Scientist: A lysine on one of the target's strands forms a salt bridge with our starting antibody Fv. The target is a putative signal transducing protein from Flavobacteriaceae, possibly just one domain of it.

Its sequence is: MDQHYKRIFTGNSIMAQRIVEKLQEIGITPVVKDESKSALLAGFASAMQGDQELYVNGDEAEEALKIVASVLD

The starting heavy and light chains are: VH: QVQLVQSGAEVKKPGASVKLSCKASGYNILNYLIHWVRQAPGQSLEWLGWINMGSGDTQYSQKFQDRVTITRDTSARTSYMELSSLRSGDTAVYFCARQNVGFAPKILDYWGKGTLVTVSS VL: DIQMTQSPDSLAVSLGERATINCKSSQSLYDSGVNDNYLAWYQQKPGQPPKVLIYWASIRASGVPDRFSASGSGTDFTLTISSLQAADVAVYYCHQSLSSPWTFGQGTKVEIK

In silico complex, binder last:
Amino acid sequence: MDQHYKRIFTGNSIMAQRIVEKLQEIGITPVVKDESKSALLAGFASAMQGDQELYVNGDEAEEALKIVASVLD
Amino acid sequence: QVQLVQSGAEVKKPGASVKLSCKASGYNILNYLIHWVRQAPGQSLEWLGWINMGSGDTQYSQKFQDRVTITRDTSARTSYMELSSLRSGDTAVYFCARQNVGFAPKILDYWGKGTLVTVSS
Amino acid sequence: DIQMTQSPDSLAVSLGERATINCKSSQSLYDSGVNDNYLAWYQQKPGQPPKVLIYWASIRASGVPDRFSASGSGTDFTLTISSLQAADVAVYYCHQSLSSPWTFGQGTKVEIK
């Protein structure tokens, strides 16, 4: 189901997993997108260091962003 | 606790340069941009640019790019902003403020107290 | 550059009454990738740095009281203080982070009538 997804987070996999866990506690299951790059960019560019993007449905975004903010504080 | 501690007030003559500092503590600076924003007396906020404290990448306001340089020293947890060829219109309070690179709304969630720079002949 | 224009420039409101501040951008602040607007509201009390109140046009930042609300999309945005308190005396700025340079409105000074 790909309707009105909203990106709520980009960052390392440890923080992404913590956010996923908190979202699941309130019934939200985010879509996780791995931003790994090609071999030329693999390794140490910021997006290649385990960066993940989290997306939720648009109607989940308000609550999801509050969770993201609390985890990032 | 998060802190952005800025250097003390400066008085400069027209034509001089000023270099301000912003020392960060209480958080992982490598996940943040430091923005520099100024406010002339009684005026609005004016964005100068940012530096990624992790990568060292910068972006400058086109209005200021010939006169402003933003740098960082990761080991000192400090960002510096240097403004050259000062004129009386540069009199302002200069703030540093942080942005979490991972937080999608792109906001300045913590600000230093500011440094007053006075440029007078 | 995206110009941000606020109205009014100043506003005097009795304690407990509603204060409304408008902000208009010269270009749409909507981004389809996030399905939202890169519009934030900041509060600046005398002698203090700004503090974020609202982001994505309508989401209250952590610790911001319920009497602050905001709405709008595209180019027209509104900040509302439903029941003004003495602590709300400040200058309020709208701000766009859609594109460089990041720009602020000229500010709206809110004071007690």

Colleague: Numbering runs sequentially along each chain. Every structure and binding outcome here is a computational estimate, with nothing measured.

That lysine is the target's Lys6, paired with light Asp36. Heavy CDR3 spans the strand and a helix, with heavy Phe103 against the target's Leu65, Val68, Ala69 and Leu72. Each candidate is compared with the parent, the best design so far.

Scientist: What happens with heavy glycine 102 to glutamine and light asparagine 35 to glycine?

Colleague: The candidate ranks better and becomes the parent. In CDR3, heavy Gln102 keeps glycine's backbone hydrogen bond to the target's Thr10 and adds packing against Phe9, Thr10 and Leu72. Light residue 35, in CDR1, still only grazes the target, but heavy Ala104 and light Gly33 gain backbone bonds to the target's Ile8 and Arg7, respectively. Either mutation could be responsible.

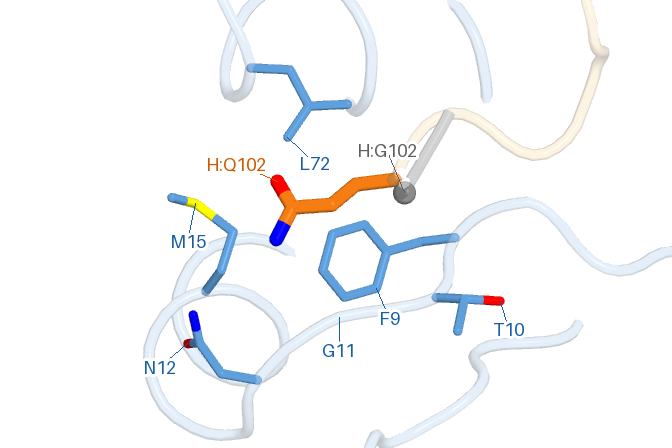
Heavy glycine 102 to glutamine near the target's Phe9, Thr10 and Leu72, with the old side chain gray, the new one orange and target residues blue. Only one of the repeated predictions is pictured each time, with dashes for its possible hydrogen bonds; only those that persist from model to model count as bonds in the text.

Scientist: And heavy arginine 98 to tryptophan, glutamine 102 to arginine and phenylalanine 103 to tyrosine?

Colleague: It ranks far worse. No reliable pose emerges to replace the parent's packing at heavy 102 and 103, so the loss can't be pinned on any one of these CDR3 mutations.

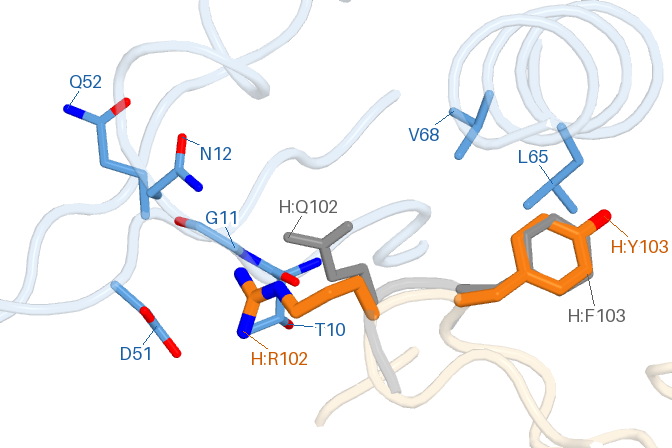
Heavy glutamine 102 to arginine and phenylalanine 103 to tyrosine, overlaid on the parent's pose near the target's Thr10, Leu65 and Val68.

Scientist: What about light tryptophan 56 to tyrosine, in CDR2?

Colleague: Computed binding goes up sharply, making this the parent. Tryptophan rests against the target's Lys6, Arg7 and Leu65. Tyrosine keeps Leu65 and hydrogen-bonds to the Arg7 backbone, while light Ile59 also reaches Leu65. A smaller ring with a hydroxyl probably suits this junction of greasy helix and polar strand backbone.

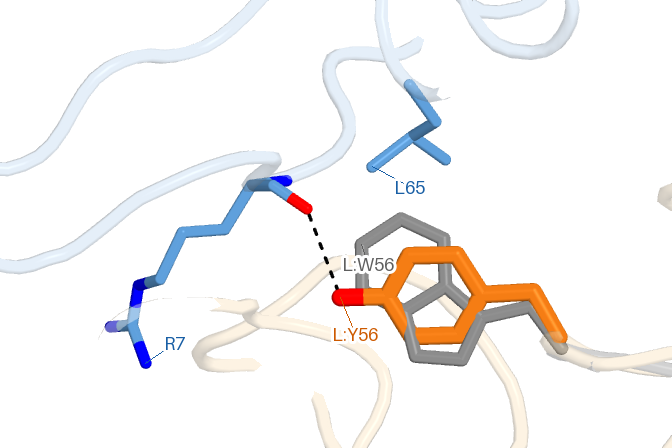
Light tryptophan 56 to tyrosine by the target's Arg7 and Leu65, with the old binder overlaid on the new pose.

Scientist: Heavy alanine 104 to isoleucine?

Colleague: That ranks much lower. Isoleucine adds contact with the target's Phe9 but loses the backbone bond to Ile8, and heavy Gln102 loses its hold on Phe9 and Thr10. The branched side chain seems to prop the loop away from the strand.

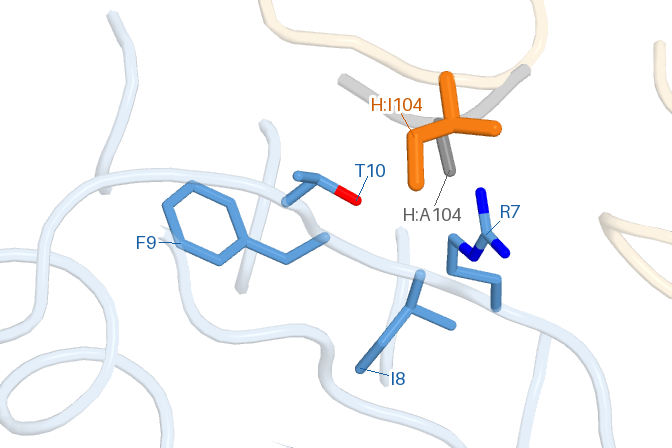
Heavy alanine 104 to isoleucine beside the target's Arg7 through Thr10.

Scientist: Suppose we combine heavy phenylalanine 103 to tyrosine, heavy alanine 104 to asparagine and light aspartate 36 to proline.

Colleague: The combination is predicted to impair binding greatly. The pose shifts, though heavy Tyr103 keeps the helix contacts. Heavy Asn104 trades the backbone bond with the target's Ile8 for bonds to Phe9 and Thr10, and light Pro36 gives up the Lys6 salt bridge. The new bonds apparently don't compensate.

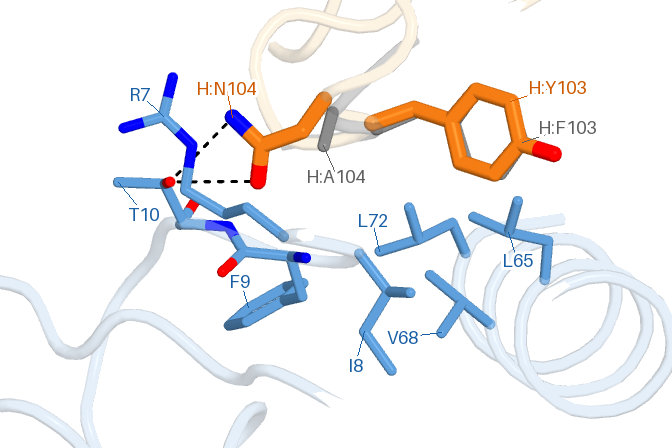
Heavy phenylalanine 103 to tyrosine and alanine 104 to asparagine near the target's Ile8, Thr10 and Leu65.

Scientist: How about heavy glutamine 99 to serine with heavy lysine 106 to isoleucine?

Colleague: Computed binding falls steeply. Neither original residue steadily touches the target, and the candidate has no dependable pose. They may support CDR3's shape, but the contacts can't tell us.

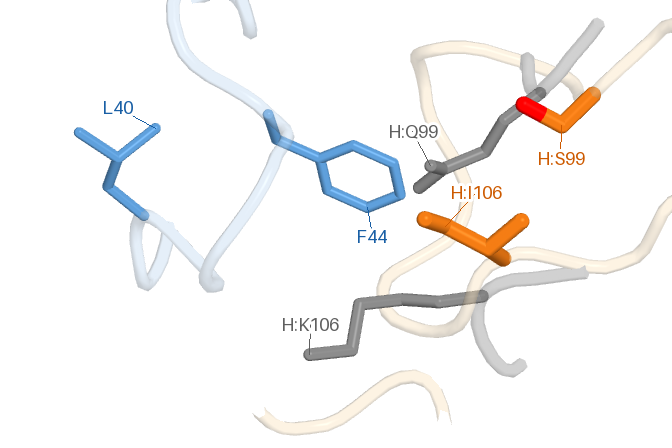
Heavy glutamine 99 to serine and lysine 106 to isoleucine, shown with the target's Leu40 and Phe44.

Scientist: Heavy leucine 33 to arginine, heavy arginine 98 to isoleucine and light serine 62 to phenylalanine?

Colleague: It ranks about level, so the parent stays. Heavy Arg98's salt bridge to the target's Asp73 disappears, but heavy Tyr110 hydrogen-bonds there, perhaps compensating. Heavy residue 33, in CDR1, stays clear of the target, and light residue 62, in CDR2, stops brushing the target's Lys66.

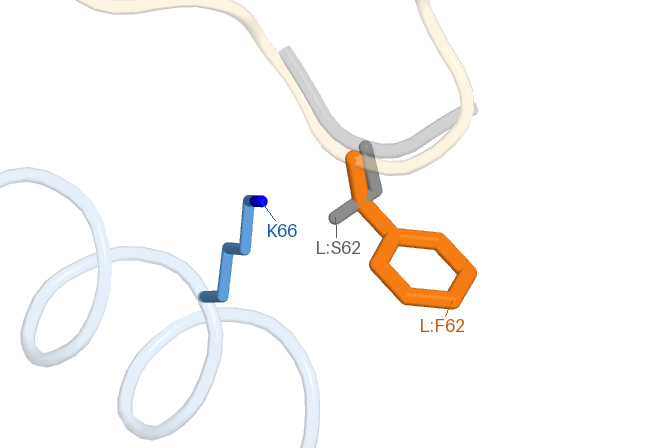
Light serine 62 to phenylalanine near the target's Lys66.

Scientist: What does heavy proline 105 to serine do?

Colleague: It ranks far lower. Proline sits against the target's Leu65, whereas serine merely grazes the target's Lys33 in a different pose. Proline's ring probably supplies both nonpolar contact and loop stiffness.

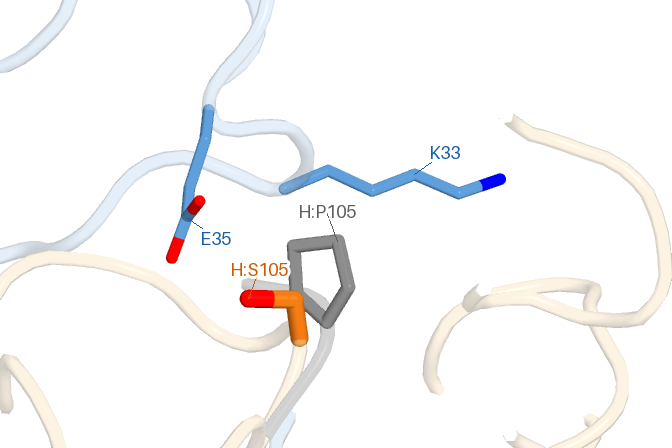
Heavy proline 105 to serine near the target's Lys33 and Glu35, with the old binder overlaid on the new pose.

Scientist: And heavy asparagine 52 to lysine, in CDR2?

Colleague: Computed binding drops a long way. Neither residue makes steady target contact, yet heavy Asn100 leaves the target's Leu72, heavy Ala104 loses its Ile8 backbone bond and light Ile59 leaves Leu65. The long, charged side chain may disturb neighboring loops.

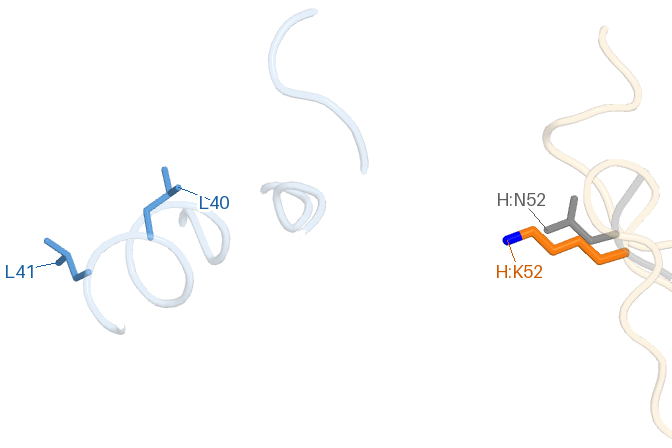
Heavy asparagine 52 to lysine, shown with the target's Leu40 and Leu41.

Scientist: Take heavy glutamine 102 to tryptophan, heavy phenylalanine 103 to leucine and light tyrosine 56 to aspartate.

Colleague: Together they rank much worse. No trustworthy pose is predicted. Removing both aromatic rings from the target's Leu65 and bringing a charge near it is a plausible cause, though no mutation is isolated.

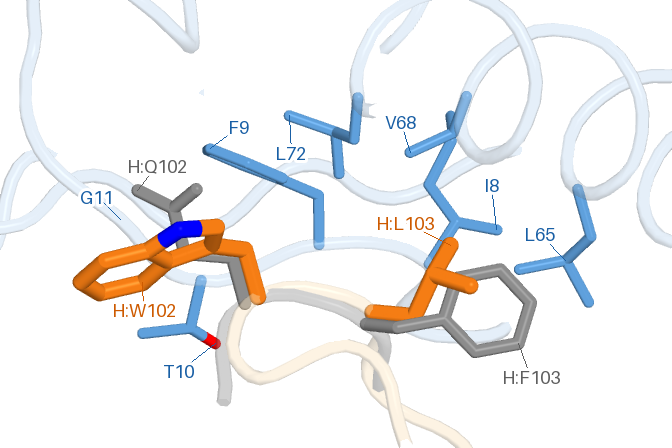
Heavy glutamine 102 to tryptophan and phenylalanine 103 to leucine near the target's Phe9, Leu65 and Leu72.

Scientist: Heavy glutamine 102 to glutamate, with light glycine 35 to serine and light aspartate 36 to serine?

Colleague: These are predicted to impair binding severely. Heavy Glu102 keeps glutamine's contacts, but light Ser36 loses the salt bridge to the target's Lys6, and light Ser35 bonds to the target's Gln3 and Tyr5 backbone. In the shifted pose, light Gly33 and Val34 lose their backbone bonds to the target's Tyr55 and Arg7, which suggests trouble in light CDR1.

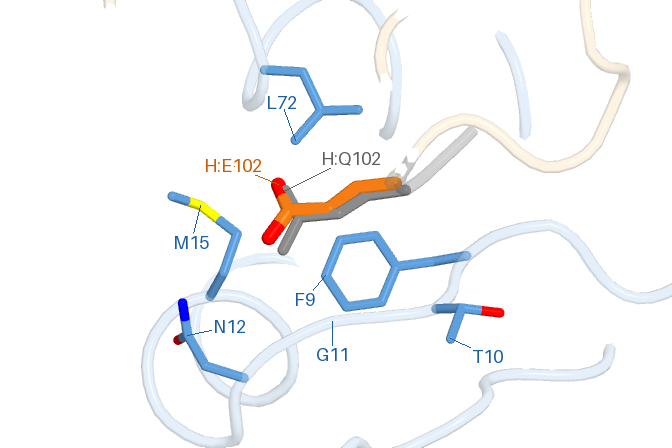
Heavy glutamine 102 to glutamate near the target's Phe9, Thr10 and Leu72.

Scientist: What about heavy asparagine 100 to phenylalanine plus heavy proline 105 to alanine?

Colleague: The pair ranks far below the parent. Heavy Phe100 still meets the target's Leu72, but heavy Ala105 loses Leu65. The pose shifts, and heavy Gln102 and Phe103 both leave Leu72. That fits a need for proline, though the added bulk may contribute.

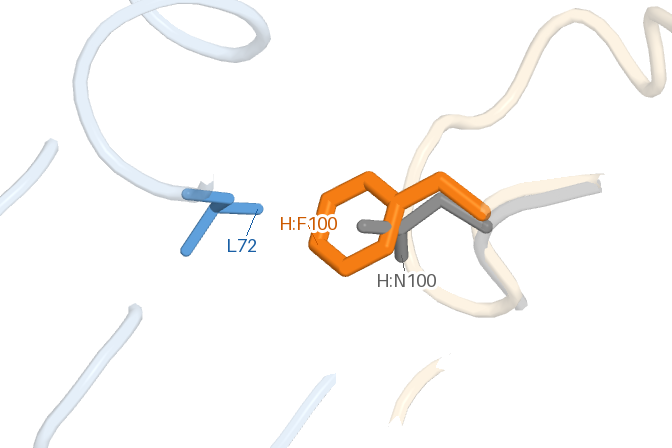
Heavy asparagine 100 to phenylalanine beside the target's Leu72.

Scientist: Heavy glutamine 102 to tyrosine alone?

Colleague: Computed binding is essentially unchanged, and the parent stays. Tyrosine keeps the same packing on the target's Phe9, Thr10, Gly11 and Leu72, and the Thr10 backbone bond. There seems to be room for a ring, but no reward.

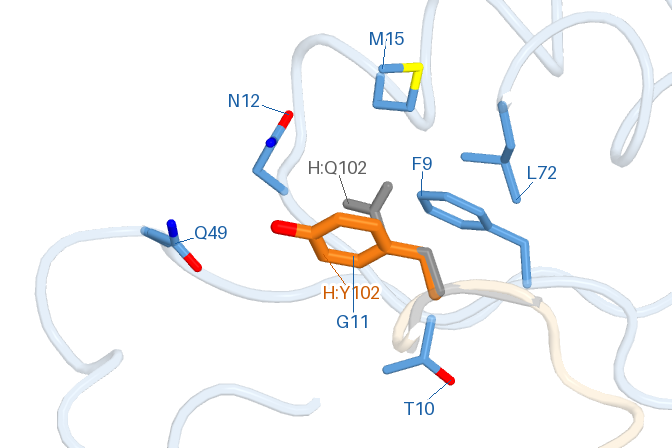
Heavy glutamine 102 to tyrosine near the target's Phe9, Thr10, Gly11 and Leu72.

Scientist: And heavy asparagine 52 to glycine?

Colleague: It ranks much the same, so it isn't kept. Neither residue steadily contacts the target. Lysine's penalty here therefore probably comes from added size or charge rather than from losing asparagine.

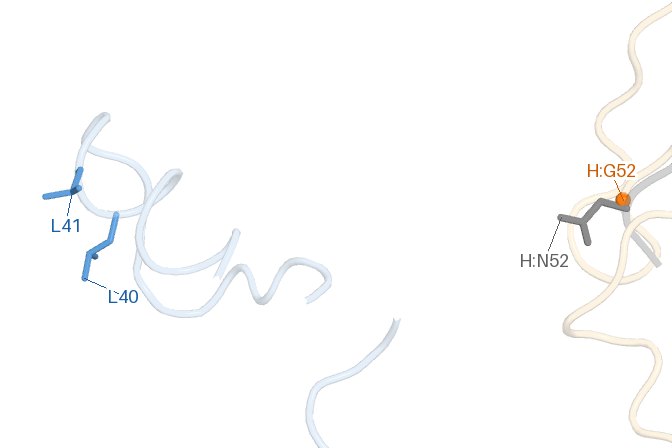
Heavy asparagine 52 to glycine, shown with the target's Leu40 and Leu41.

Scientist: Light serine 62 to glycine?

Colleague: That ranks far worse. Serine only skims the target's Lys66, yet with glycine no convincing pose appears. Since phenylalanine was tolerated in combination, extra flexibility is a possible cause, but the contacts don't explain it.

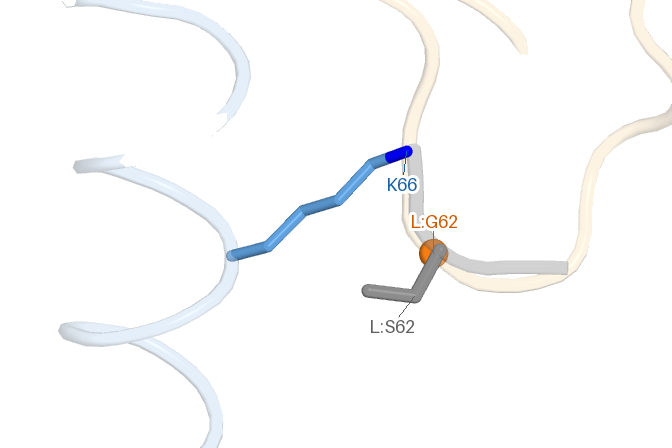
Light serine 62 to glycine, overlaid on the parent's pose near the target's Lys66.

Scientist: How does heavy alanine 104 to proline fare with light valine 34 to phenylalanine?

Colleague: Computed binding goes down markedly. Heavy Pro104, which has no amide hydrogen to donate, loses the backbone bond to the target's Ile8. Light Phe34 packs against the target's Arg7 and Tyr55, but valine's backbone bond to Arg7 vanishes, as does light Gly33's to Tyr55. Either mutation could be costly.

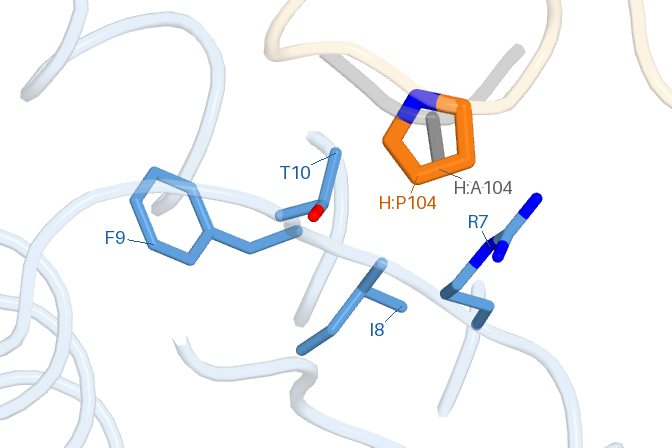
Heavy alanine 104 to proline beside the target's Arg7 through Thr10.

Scientist: Light glycine 35 to aspartate?

Colleague: It ranks much lower. Glycine's backbone bonds to the target's His4, while aspartate bonds to both His4 and Lys6. However, light Gly33 and Val34 lose their bonds to the target's Tyr55 and Arg7, just as in the light Ser35 candidate. Glycine probably permits a turn that aligns those neighbors.

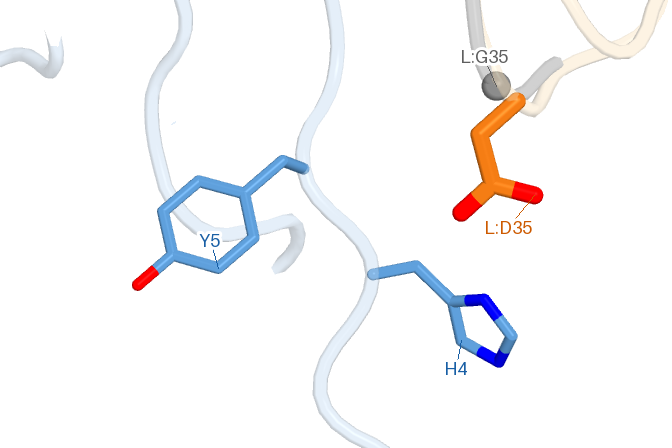
Light glycine 35 to aspartate near the target's His4 and Tyr5.

Scientist: And heavy glutamine 102 to alanine, light aspartate 36 to serine and light isoleucine 59 to leucine?

Colleague: This candidate ranks higher and becomes the parent. Heavy Ala102 retains the target's Phe9, Leu72 and Thr10 backbone bond. Light Ser36 replaces the Lys6 salt bridge with a hydrogen bond. In CDR2, light Leu59 keeps the target's Ala61 and Glu62 but leaves Leu65, while light Tyr56 gains Lys6 and light Arg60 gains Glu62. Credit can't be divided, but that salt bridge looks dispensable.

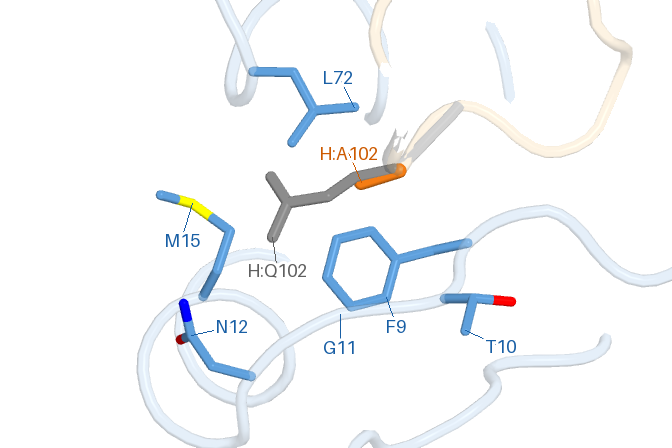
Heavy glutamine 102 to alanine near the target's Phe9, Thr10 and Leu72.

Scientist: Which design is best overall?

Colleague: That one, which ranks far better than the start and has a confidently predicted interface. It carries heavy Ala102 with light Gly35, Ser36, Tyr56 and Leu59.

Its sequences are: VH: QVQLVQSGAEVKKPGASVKLSCKASGYNILNYLIHWVRQAPGQSLEWLGWINMGSGDTQYSQKFQDRVTITRDTSARTSYMELSSLRSGDTAVYFCARQNVAFAPKILDYWGKGTLVTVSS VL: DIQMTQSPDSLAVSLGERATINCKSSQSLYDSGVGSNYLAWYQQKPGQPPKVLIYYASLRASGVPDRFSASGSGTDFTLTISSLQAADVAVYYCHQSLSSPWTFGQGTKVEIK

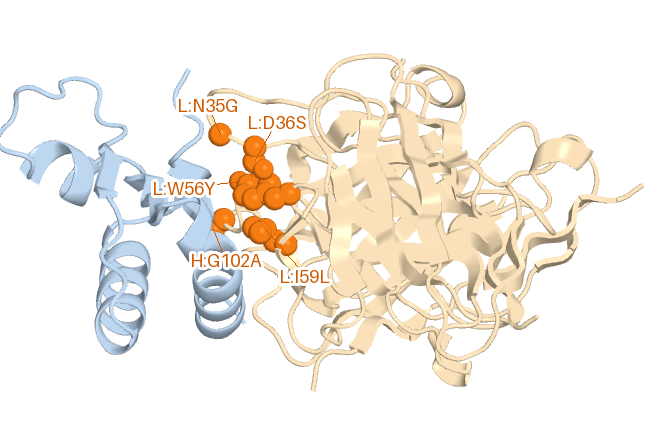
The final complex, with the target pale blue, the binder pale orange and side chains that differ from the start as orange spheres.

Scientist: So what does this target want?

Colleague: The predictions favor backbone pairing with its strand: heavy 102 with Thr10, heavy 104 with Ile8 and light 34 with Arg7. That goes with a small alanine at heavy 104 and glycine at light 35, while heavy 102 accepts several sizes.

On the target's helix, they favor nonpolar cover from heavy Phe103 and Pro105, with light Tyr56 linking Leu65 to the strand backbone. Polar partners line the rim: light Ser36 for Lys6, light Arg60 for Glu62 and heavy Arg98 for Asp73.

They disfavor bulk at heavy 104, replacing heavy Pro105, lysine at heavy 52 and glycine at light 62. Above all, they argue against adding side-chain contacts at the expense of the backbone pairing.